User: A tyrosine lying between two cysteines in the sequence marks the site on this target, a glutaredoxin from Cystobacterineae. The binder is a 65-residue minibinder.

Target sequence: MKPVKIYTTTYCGYCVRAKDLLTRKGVKYEELDVTGNDDMREKLVEMSGGQRTVPQIWIGDTHVGGYSDLARLETEGRLDPLLA

Starting binder: GEEEEYEKEVEKAIKKVKKRMNISKKKKRKIRKELREQAKDYKEQGEDLGEPENIEYDVEQLAEQ

Backbone model:
């Protein structure tokens, strides 16, 4: 399976929901907590093409986006092929 | 509108969390500021501002900082 990275903060309800979805699917992910880390947050904005929210999720080299993007992929049946 | 409703939910969440934790006036101002900034970012990206459960979680986590 491709590596999965999720960028989070400690005060992020959508991050909890994204991690729950990944866990339910048996996906191991690397969590990168950027709470209080302004430098990491600015790098995250650059990496995501200007998105300032958490969560931000990568599957391999593919930027999925946030929780709504992840949930949509799952609903549409497109998440499993991306993970493979 | 949606922003006013969000702020009302933040105040409700603060009241709920205060039943479990001490939250100073200074901390409450920080919580309000942080959640307003978060909501602005979500809105700019077309995301929903959050369910009451998400807001209460966020308030509790910020209060613990």
């Amino acid at each position: 399976m491709k590596p999965v990275k999720i960028y989070t903060t400690t005060y992020c309800g959508y991050c909890v929901r994204a991690k729950d979805l990944l866990t339910r699917k048996g996906v191991k992910y690397e969590e990168l907590d950027v709470t209080g880390n302004d430098d990491m947050r600015e790098k995250l904005v650059e990496m995501s093409g200007g998105q300032r929210t958490v969560p931000q999720i990568w599957i391999g080299d593919t930027h999925v986006g946030g929780y709504s993007d992840l949930a949509r992929l799952e609903t549409e049946g497109r998440l499993d092929p991306l993970l493979a | 509108g949606e922003e006013e409703e969000y702020e009302k939910e933040v105040e409700k969440a603060i009241k709920k969390v205060k039943k479990r934790m001490n939250i100073s006036k200074k901390k409450k101002r920080k919580i309000r500021k942080e959640l307003r900034e978060q909501a602005k970012d979500y809105k700019e990206q077309g995301e929903d501002l959050g369910e009451p459960e998400n807001i209460e979680y966020d308030v509790e986590q910020l209060a613990e900082q």

How do they meet?

Expert: Every structure and binding outcome here is computed, not measured. The binder's second helix lies against target Y14 and Q51 to T53, its third helix covers target T10 to G13 and V16, and the loop between them reaches target Y14, R17 and S68. Each step makes mutations in the best binder so far, the parent sequence, and is judged against it.

User: Binder D48, in the loop, hydrogen-bonds through its backbone to target Y14. What happens to binding if we go with D48P?

Expert: It is predicted to improve, and D48P joins the parent sequence. Proline keeps the same backbone bond, so the contacts don't explain the gain. It may stiffen the loop in a useful shape.

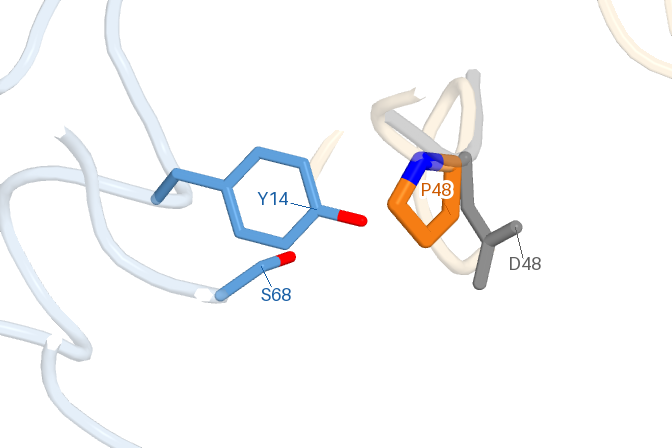
D48P near target Y14 and S68, with the old side chain gray, the new one orange and target residues blue. Each close-up shows one of several predicted models, with close polar atoms joined by dashes; only those that persist from model to model count as bonds in the text.

User: Binder Y42 touches target Y14, T53 and V54; binder Q45 meets target Q51 to T53; binder Y57 rests on target C12, G13 and V16. Assess whether Y42F/Q45D/Y57F damages binding.

Expert: It does; predicted binding suffers badly, and the parent sequence stays. No reliable pose emerges, and this step alone cannot apportion blame.

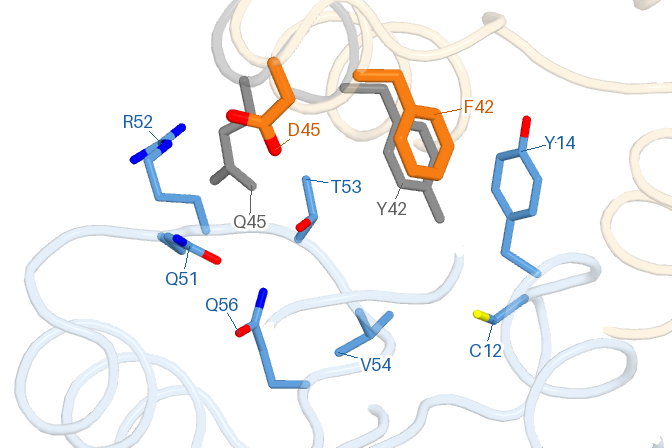
Q45D and Y42F overlaid on the parent pose, near target Y14, R52, T53 and V54.

User: Binder Q38 grazes target Y11, binder Q45 hydrogen-bonds to target R52 and T53, and binder N54 sits against target G13. True or false: Q38W/Q45H/N54I would boost predicted affinity.

Expert: False; it drops sharply, and the set is discarded. The binder cannot be placed with confidence, so the cause is unclear.

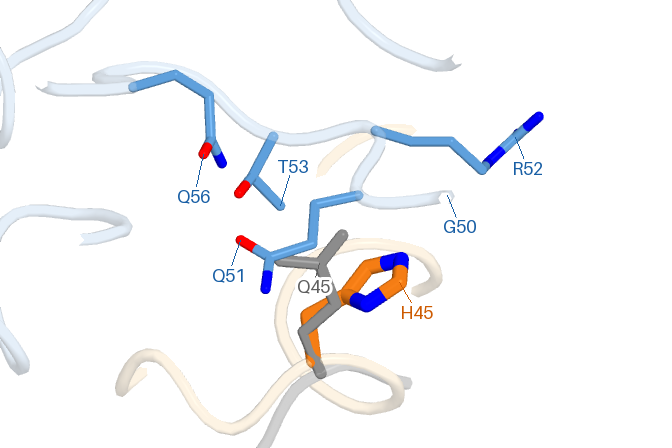
Q45H overlaid on the parent pose, near target Q51, R52 and T53.

User: Binder Y42, in helix 2, lies against target Y14 and T53 and hydrogen-bonds to the target V54 backbone. What happens with Y42F alone?

Expert: Predicted binding gets much weaker, with no dependable pose, so tyrosine stays. Phenylalanine lacks only the hydroxyl, suggesting that this parent sequence relies on the bond to target V54.

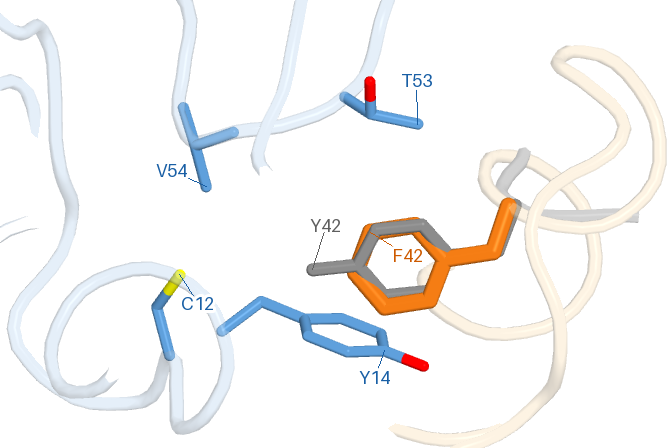
Y42F overlaid on the parent pose, near target Y14, T53 and V54.

User: Binder Q45 meets target Q51 to T53, binder G50 brushes target Y14, and binder N54 touches target G13. Assess whether Q45D/G50E/N54D damages binding.

Expert: It doesn't; modelled binding improves greatly, and all three carry forward. Binder D45 hydrogen-bonds to the backbone of target R52 and T53 and to the T53 side chain. Binder E50 bonds to the backbone of target G13 and Y14, binder D54 forms a salt bridge with target R17, and the binder L49 backbone gains a bond to target Y14. Carboxylates suit exposed backbone NH groups, as at the start of a helix, and complement arginine. That probably helps, though this step credits no single mutation.

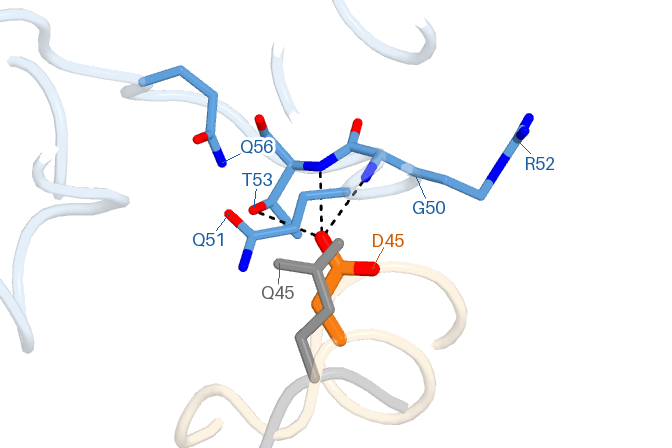
Q45D beside target Q51, R52 and T53.

User: Binder Y57, in helix 3, rests on target C12 and V16. True or false: Y57F would boost predicted affinity.

Expert: False; it falls steeply, so Y57 remains. Phenylalanine keeps only target V16, the pose shifts, and binder E50 and D58 lose a bond to target Y14 and packing with target C12, respectively. The hydroxyl may help seat the helix, although it shows no hydrogen bond to the target.

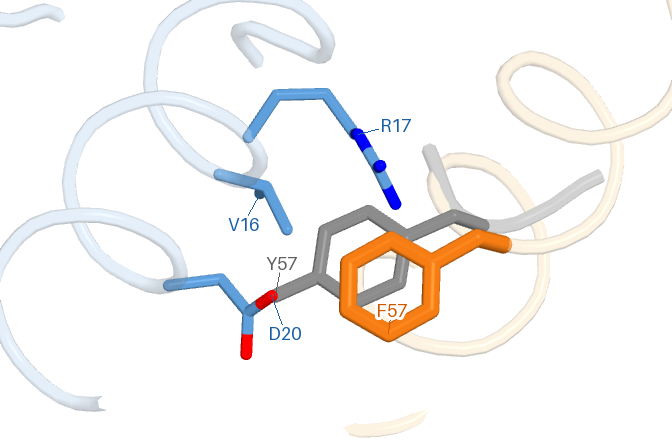
Y57F near target V16, R17 and D20, with the old binder overlaid on the new pose.

User: Binder D45 holds target Q51 to T53, binder L62 leans on target Y11, and binder Q65 hydrogen-bonds to target T10. What happens if we go with D45Q/L62P/Q65R?

Expert: Computed binding gets far weaker, no trustworthy pose appears, and none is kept. Proline may disrupt helix 3, and losing the aspartate may hurt too, but the effects aren't separated.

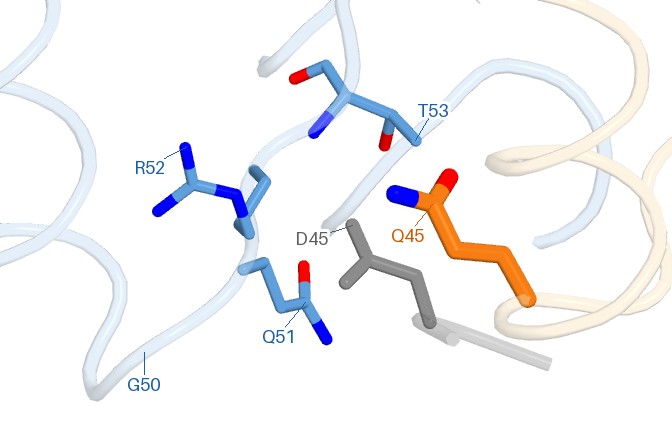
D45Q overlaid on the parent pose, near target Q51, R52 and T53.

User: With the added acids in place, binder Y42 still contacts target Y14, T53 and V54. Assess whether Y42F damages binding here.

Expert: It does; predicted binding again suffers heavily, and the mutation is dropped. No convincing pose forms, so the acids apparently don't make up for the missing hydroxyl.

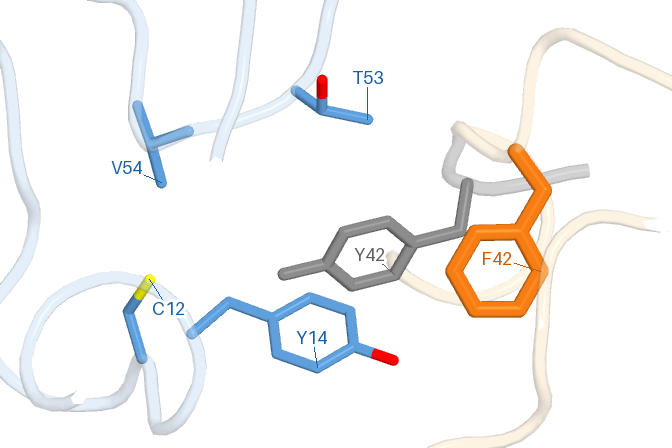
Y42F laid onto the parent pose, beside target C12, Y14, T53 and V54.

User: Binder E47, in the loop, hydrogen-bonds to target S68 and sits near target D69. True or false: E47Q would boost predicted affinity.

Expert: True, it goes up, and E47Q enters the parent sequence. Glutamine bonds to both target S68 and D69, while binder E34 gains packing with target Y11 and binder P48 with target S68. The neutral amide probably turns repulsion between two acids into a useful contact.

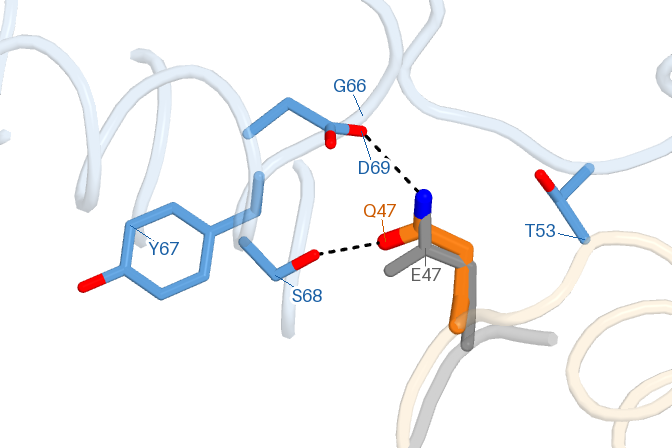
E47Q beside target Y67, S68 and D69.

User: Binder K8, in helix 1, has no lasting target contact. What happens with K8R?

Expert: Nothing really; predicted binding is roughly unchanged, and K8 stays. Arginine makes no steady contact either, which likely explains it.

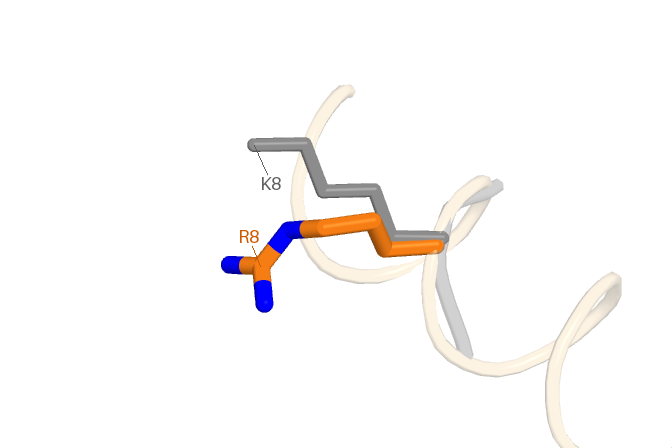
K8R, with no target residue close enough to draw.

User: Binder D54, in helix 3, lies against target G13, Y14 and R17, forming a salt bridge with the arginine. Assess whether D54T damages binding.

Expert: It does; modelled binding suffers greatly, so aspartate stays. Threonine still touches target G13 and Y14 but loses R17. Binder P48 loses its bond to target Y14, and binder E50 its bonds to target G13 and Y14, so the salt bridge may also steady the neighboring loop.

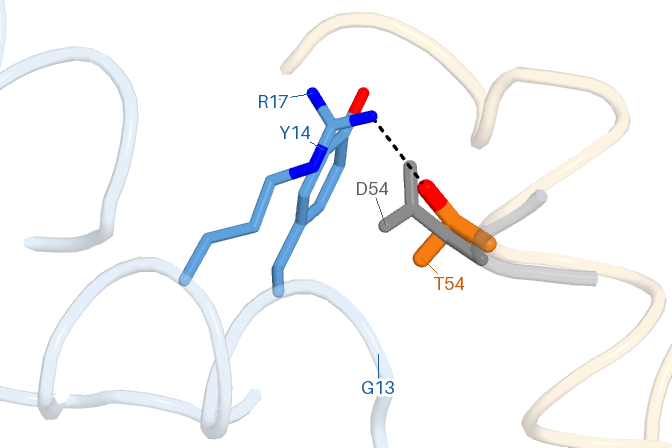
D54T beside target G13, Y14 and R17.

User: Binder D45 bonds to target R52 and T53, binder D54 pairs with target R17, and binder D58 bonds to the backbone of target C12 and G13. True or false: D45I/D54T/D58T would boost predicted affinity.

Expert: False; it plunges, no reliable pose remains, and the set is dropped. D54T is very costly alone, so the share of the other two is unknown.

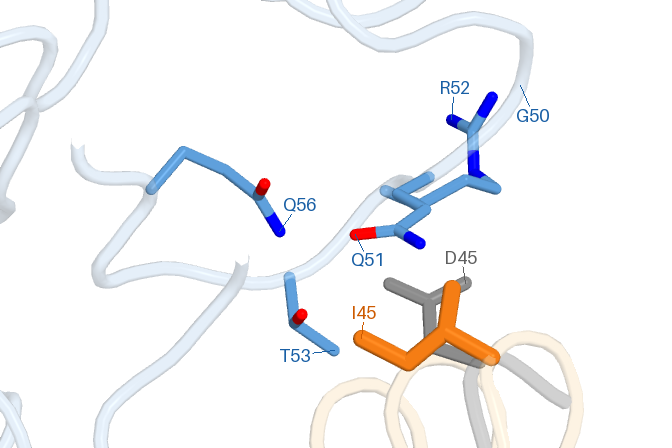
D45I overlaid on the parent pose, near target Q51, R52 and T53.

User: Given binder D54's contacts with target G13, Y14 and R17, what happens if we go with D54G?

Expert: Binding is expected to get much weaker, so D54 is retained. The variant has no settled pose. Glycine cannot form the salt bridge and may also loosen the helix.

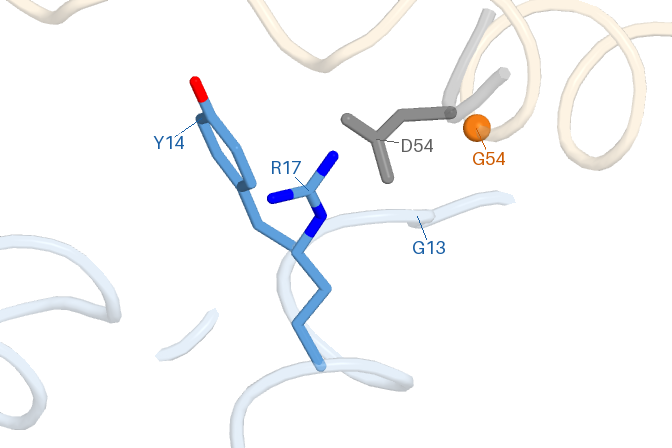
D54G overlaid on the parent pose, near target G13, Y14 and R17.

User: In the parent sequence carrying Q47, binder Y42 still touches target Y14 and T53 and bonds to target V54. Assess whether Y42F damages binding now.

Expert: It doesn't; predicted binding is about stable, though without a gain Y42 stays. Phenylalanine keeps the packing and loses the hydrogen bond. Perhaps E47Q secures the interface enough to spare the hydroxyl, so a mutation's cost can depend on the rest of the binder.

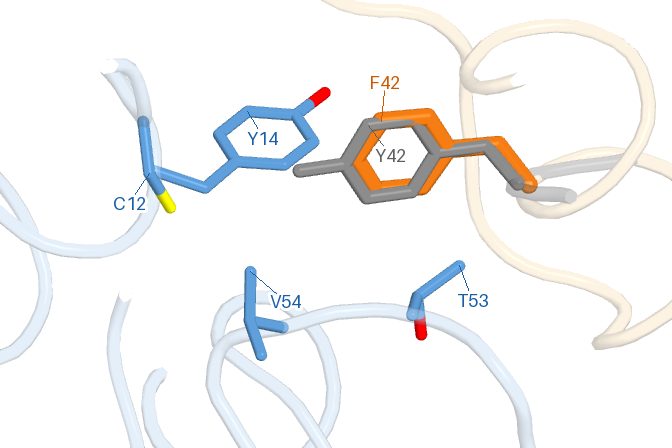
Y42F beside target Y14, T53 and V54.

User: Binder K40, in helix 2, makes no consistent target contact. True or false: K40E would boost predicted affinity.

Expert: False; it stays about level, and K40 remains. Glutamate finds no steady partner either, suggesting that extra negative charge needs a specific contact to help.

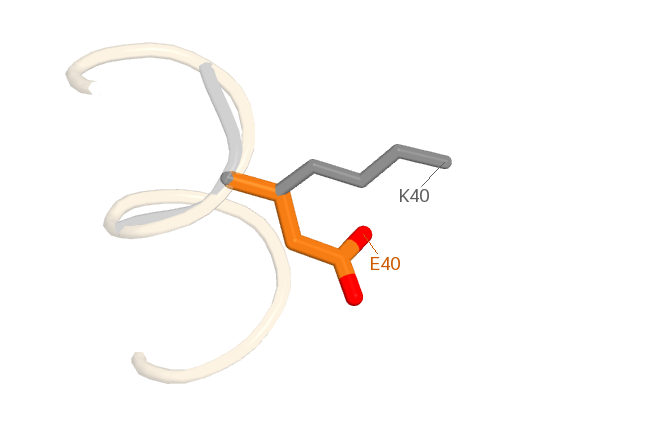
K40E, with no target residue close enough to draw.

User: Binder E50, in the loop, rests on target Y14 and bonds to the backbone of target G13 and Y14. What happens with E50Y?

Expert: Computed binding gets far weaker, so glutamate stays. Tyrosine still lies against target Y14 but makes neither bond. Packing apparently cannot replace a carboxylate at the start of that target helix.

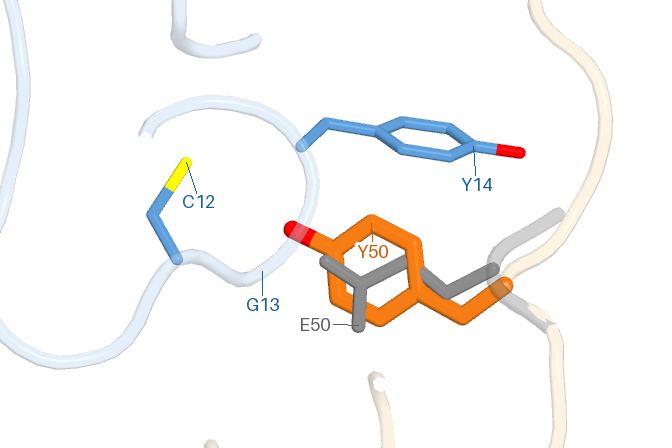
E50Y beside target C12, G13 and Y14.

User: Binder P48 contacts target Y14 and S68, binder E51 skims target Y14 and R17, and binder D58 engages target Y11 to G13. Assess whether P48F/E51Y/D58F damages binding.

Expert: It does; predicted binding suffers severely, and none carries forward. With no credible pose, the cause is uncertain. Losing binder D58's bonds to the target backbone, losing the proline or adding bulk could each contribute.

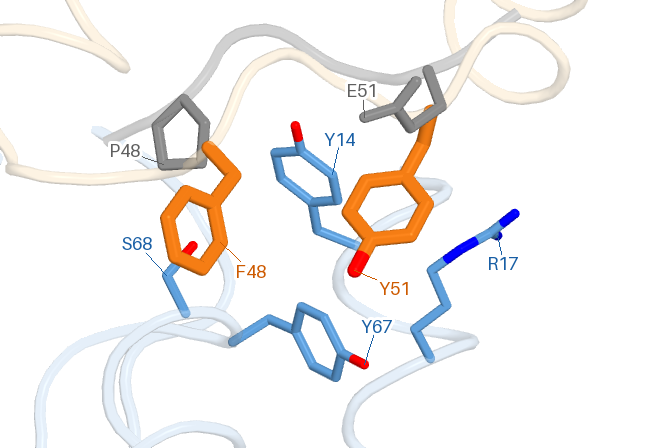
P48F and E51Y near target Y14, R17, Y67 and S68.

User: Binder L62, in helix 3, leans on target Y11. True or false: L62S would boost predicted affinity.

Expert: False; it goes down a long way, and leucine stays. Serine hardly reaches target Y11, the pose moves, and binder E34 loses its contacts with target Y11, as does binder Q61 its packing with target T10. Leucine's nonpolar bulk probably anchors this end of the interface.

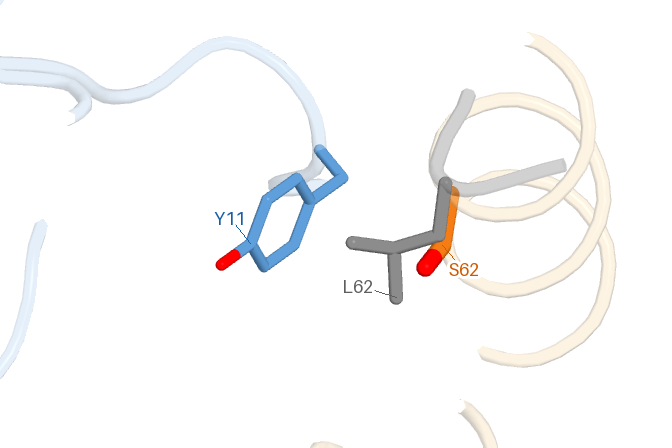
L62S beside target Y11.

User: Binder Y42 contacts target Y14, T53 and V54, binder K43 has no steady target partner, and binder D54 pairs with target R17. What happens if we go with Y42M/K43I/D54F?

Expert: Predicted binding gets much weaker, and the parent sequence stands. Methionine keeps the packing without the bond to target V54, isoleucine finds no partner, and phenylalanine touches target G13 and R17 without a salt bridge. Binder P48 also slips off target S68. The lost salt bridge is a plausible cause, given D54T and D54G, but isn't isolated here.

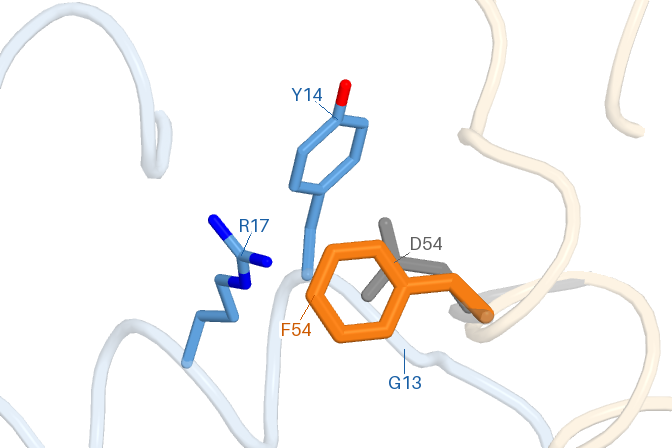
D54F beside target G13, Y14 and R17.

User: Which design comes out best overall?

Expert: The one carrying Q45D/E47Q/D48P/G50E/N54D, which has a confidently modelled interface and is predicted to bind far better than the start.

Final binder: GEEEEYEKEVEKAIKKVKKRMNISKKKKRKIRKELREQAKDYKEDGQPLEEPEDIEYDVEQLAEQ

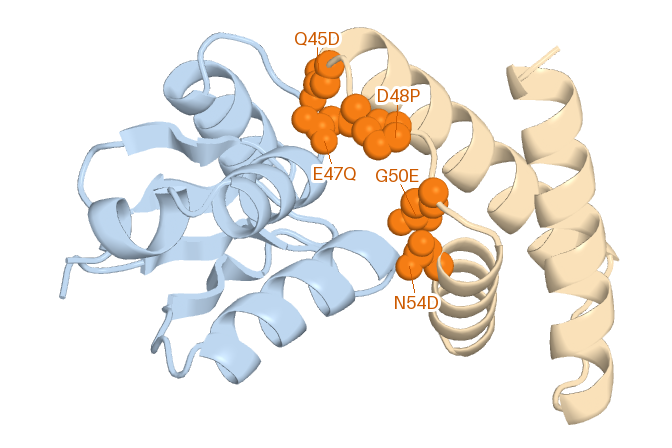
The whole final complex, with the target pale blue, the binder pale orange and side chains that differ from the start as orange spheres.

User: What does this target want from a binder?

Expert: The predictions favor precisely placed carboxylates: binder D54 against target R17, binder E50 and D58 on the target backbone from C12 to Y14, and binder D45 at target R52 and T53. Single mutations support E50 and D54, while the case for D45 and D58 rests on contacts and combined changes. Beside target D69, they prefer neutral glutamine at binder position 47, followed by proline at 48.

They also favor binder L62 against target Y11, binder Y57 over target C12 and V16, and an aromatic ring at binder position 42, where tyrosine is the safer choice across parent sequences. They argue against an acid next to target D69, a small polar residue at binder position 62, and trading the acids at binder positions 50 and 54 for uncharged side chains.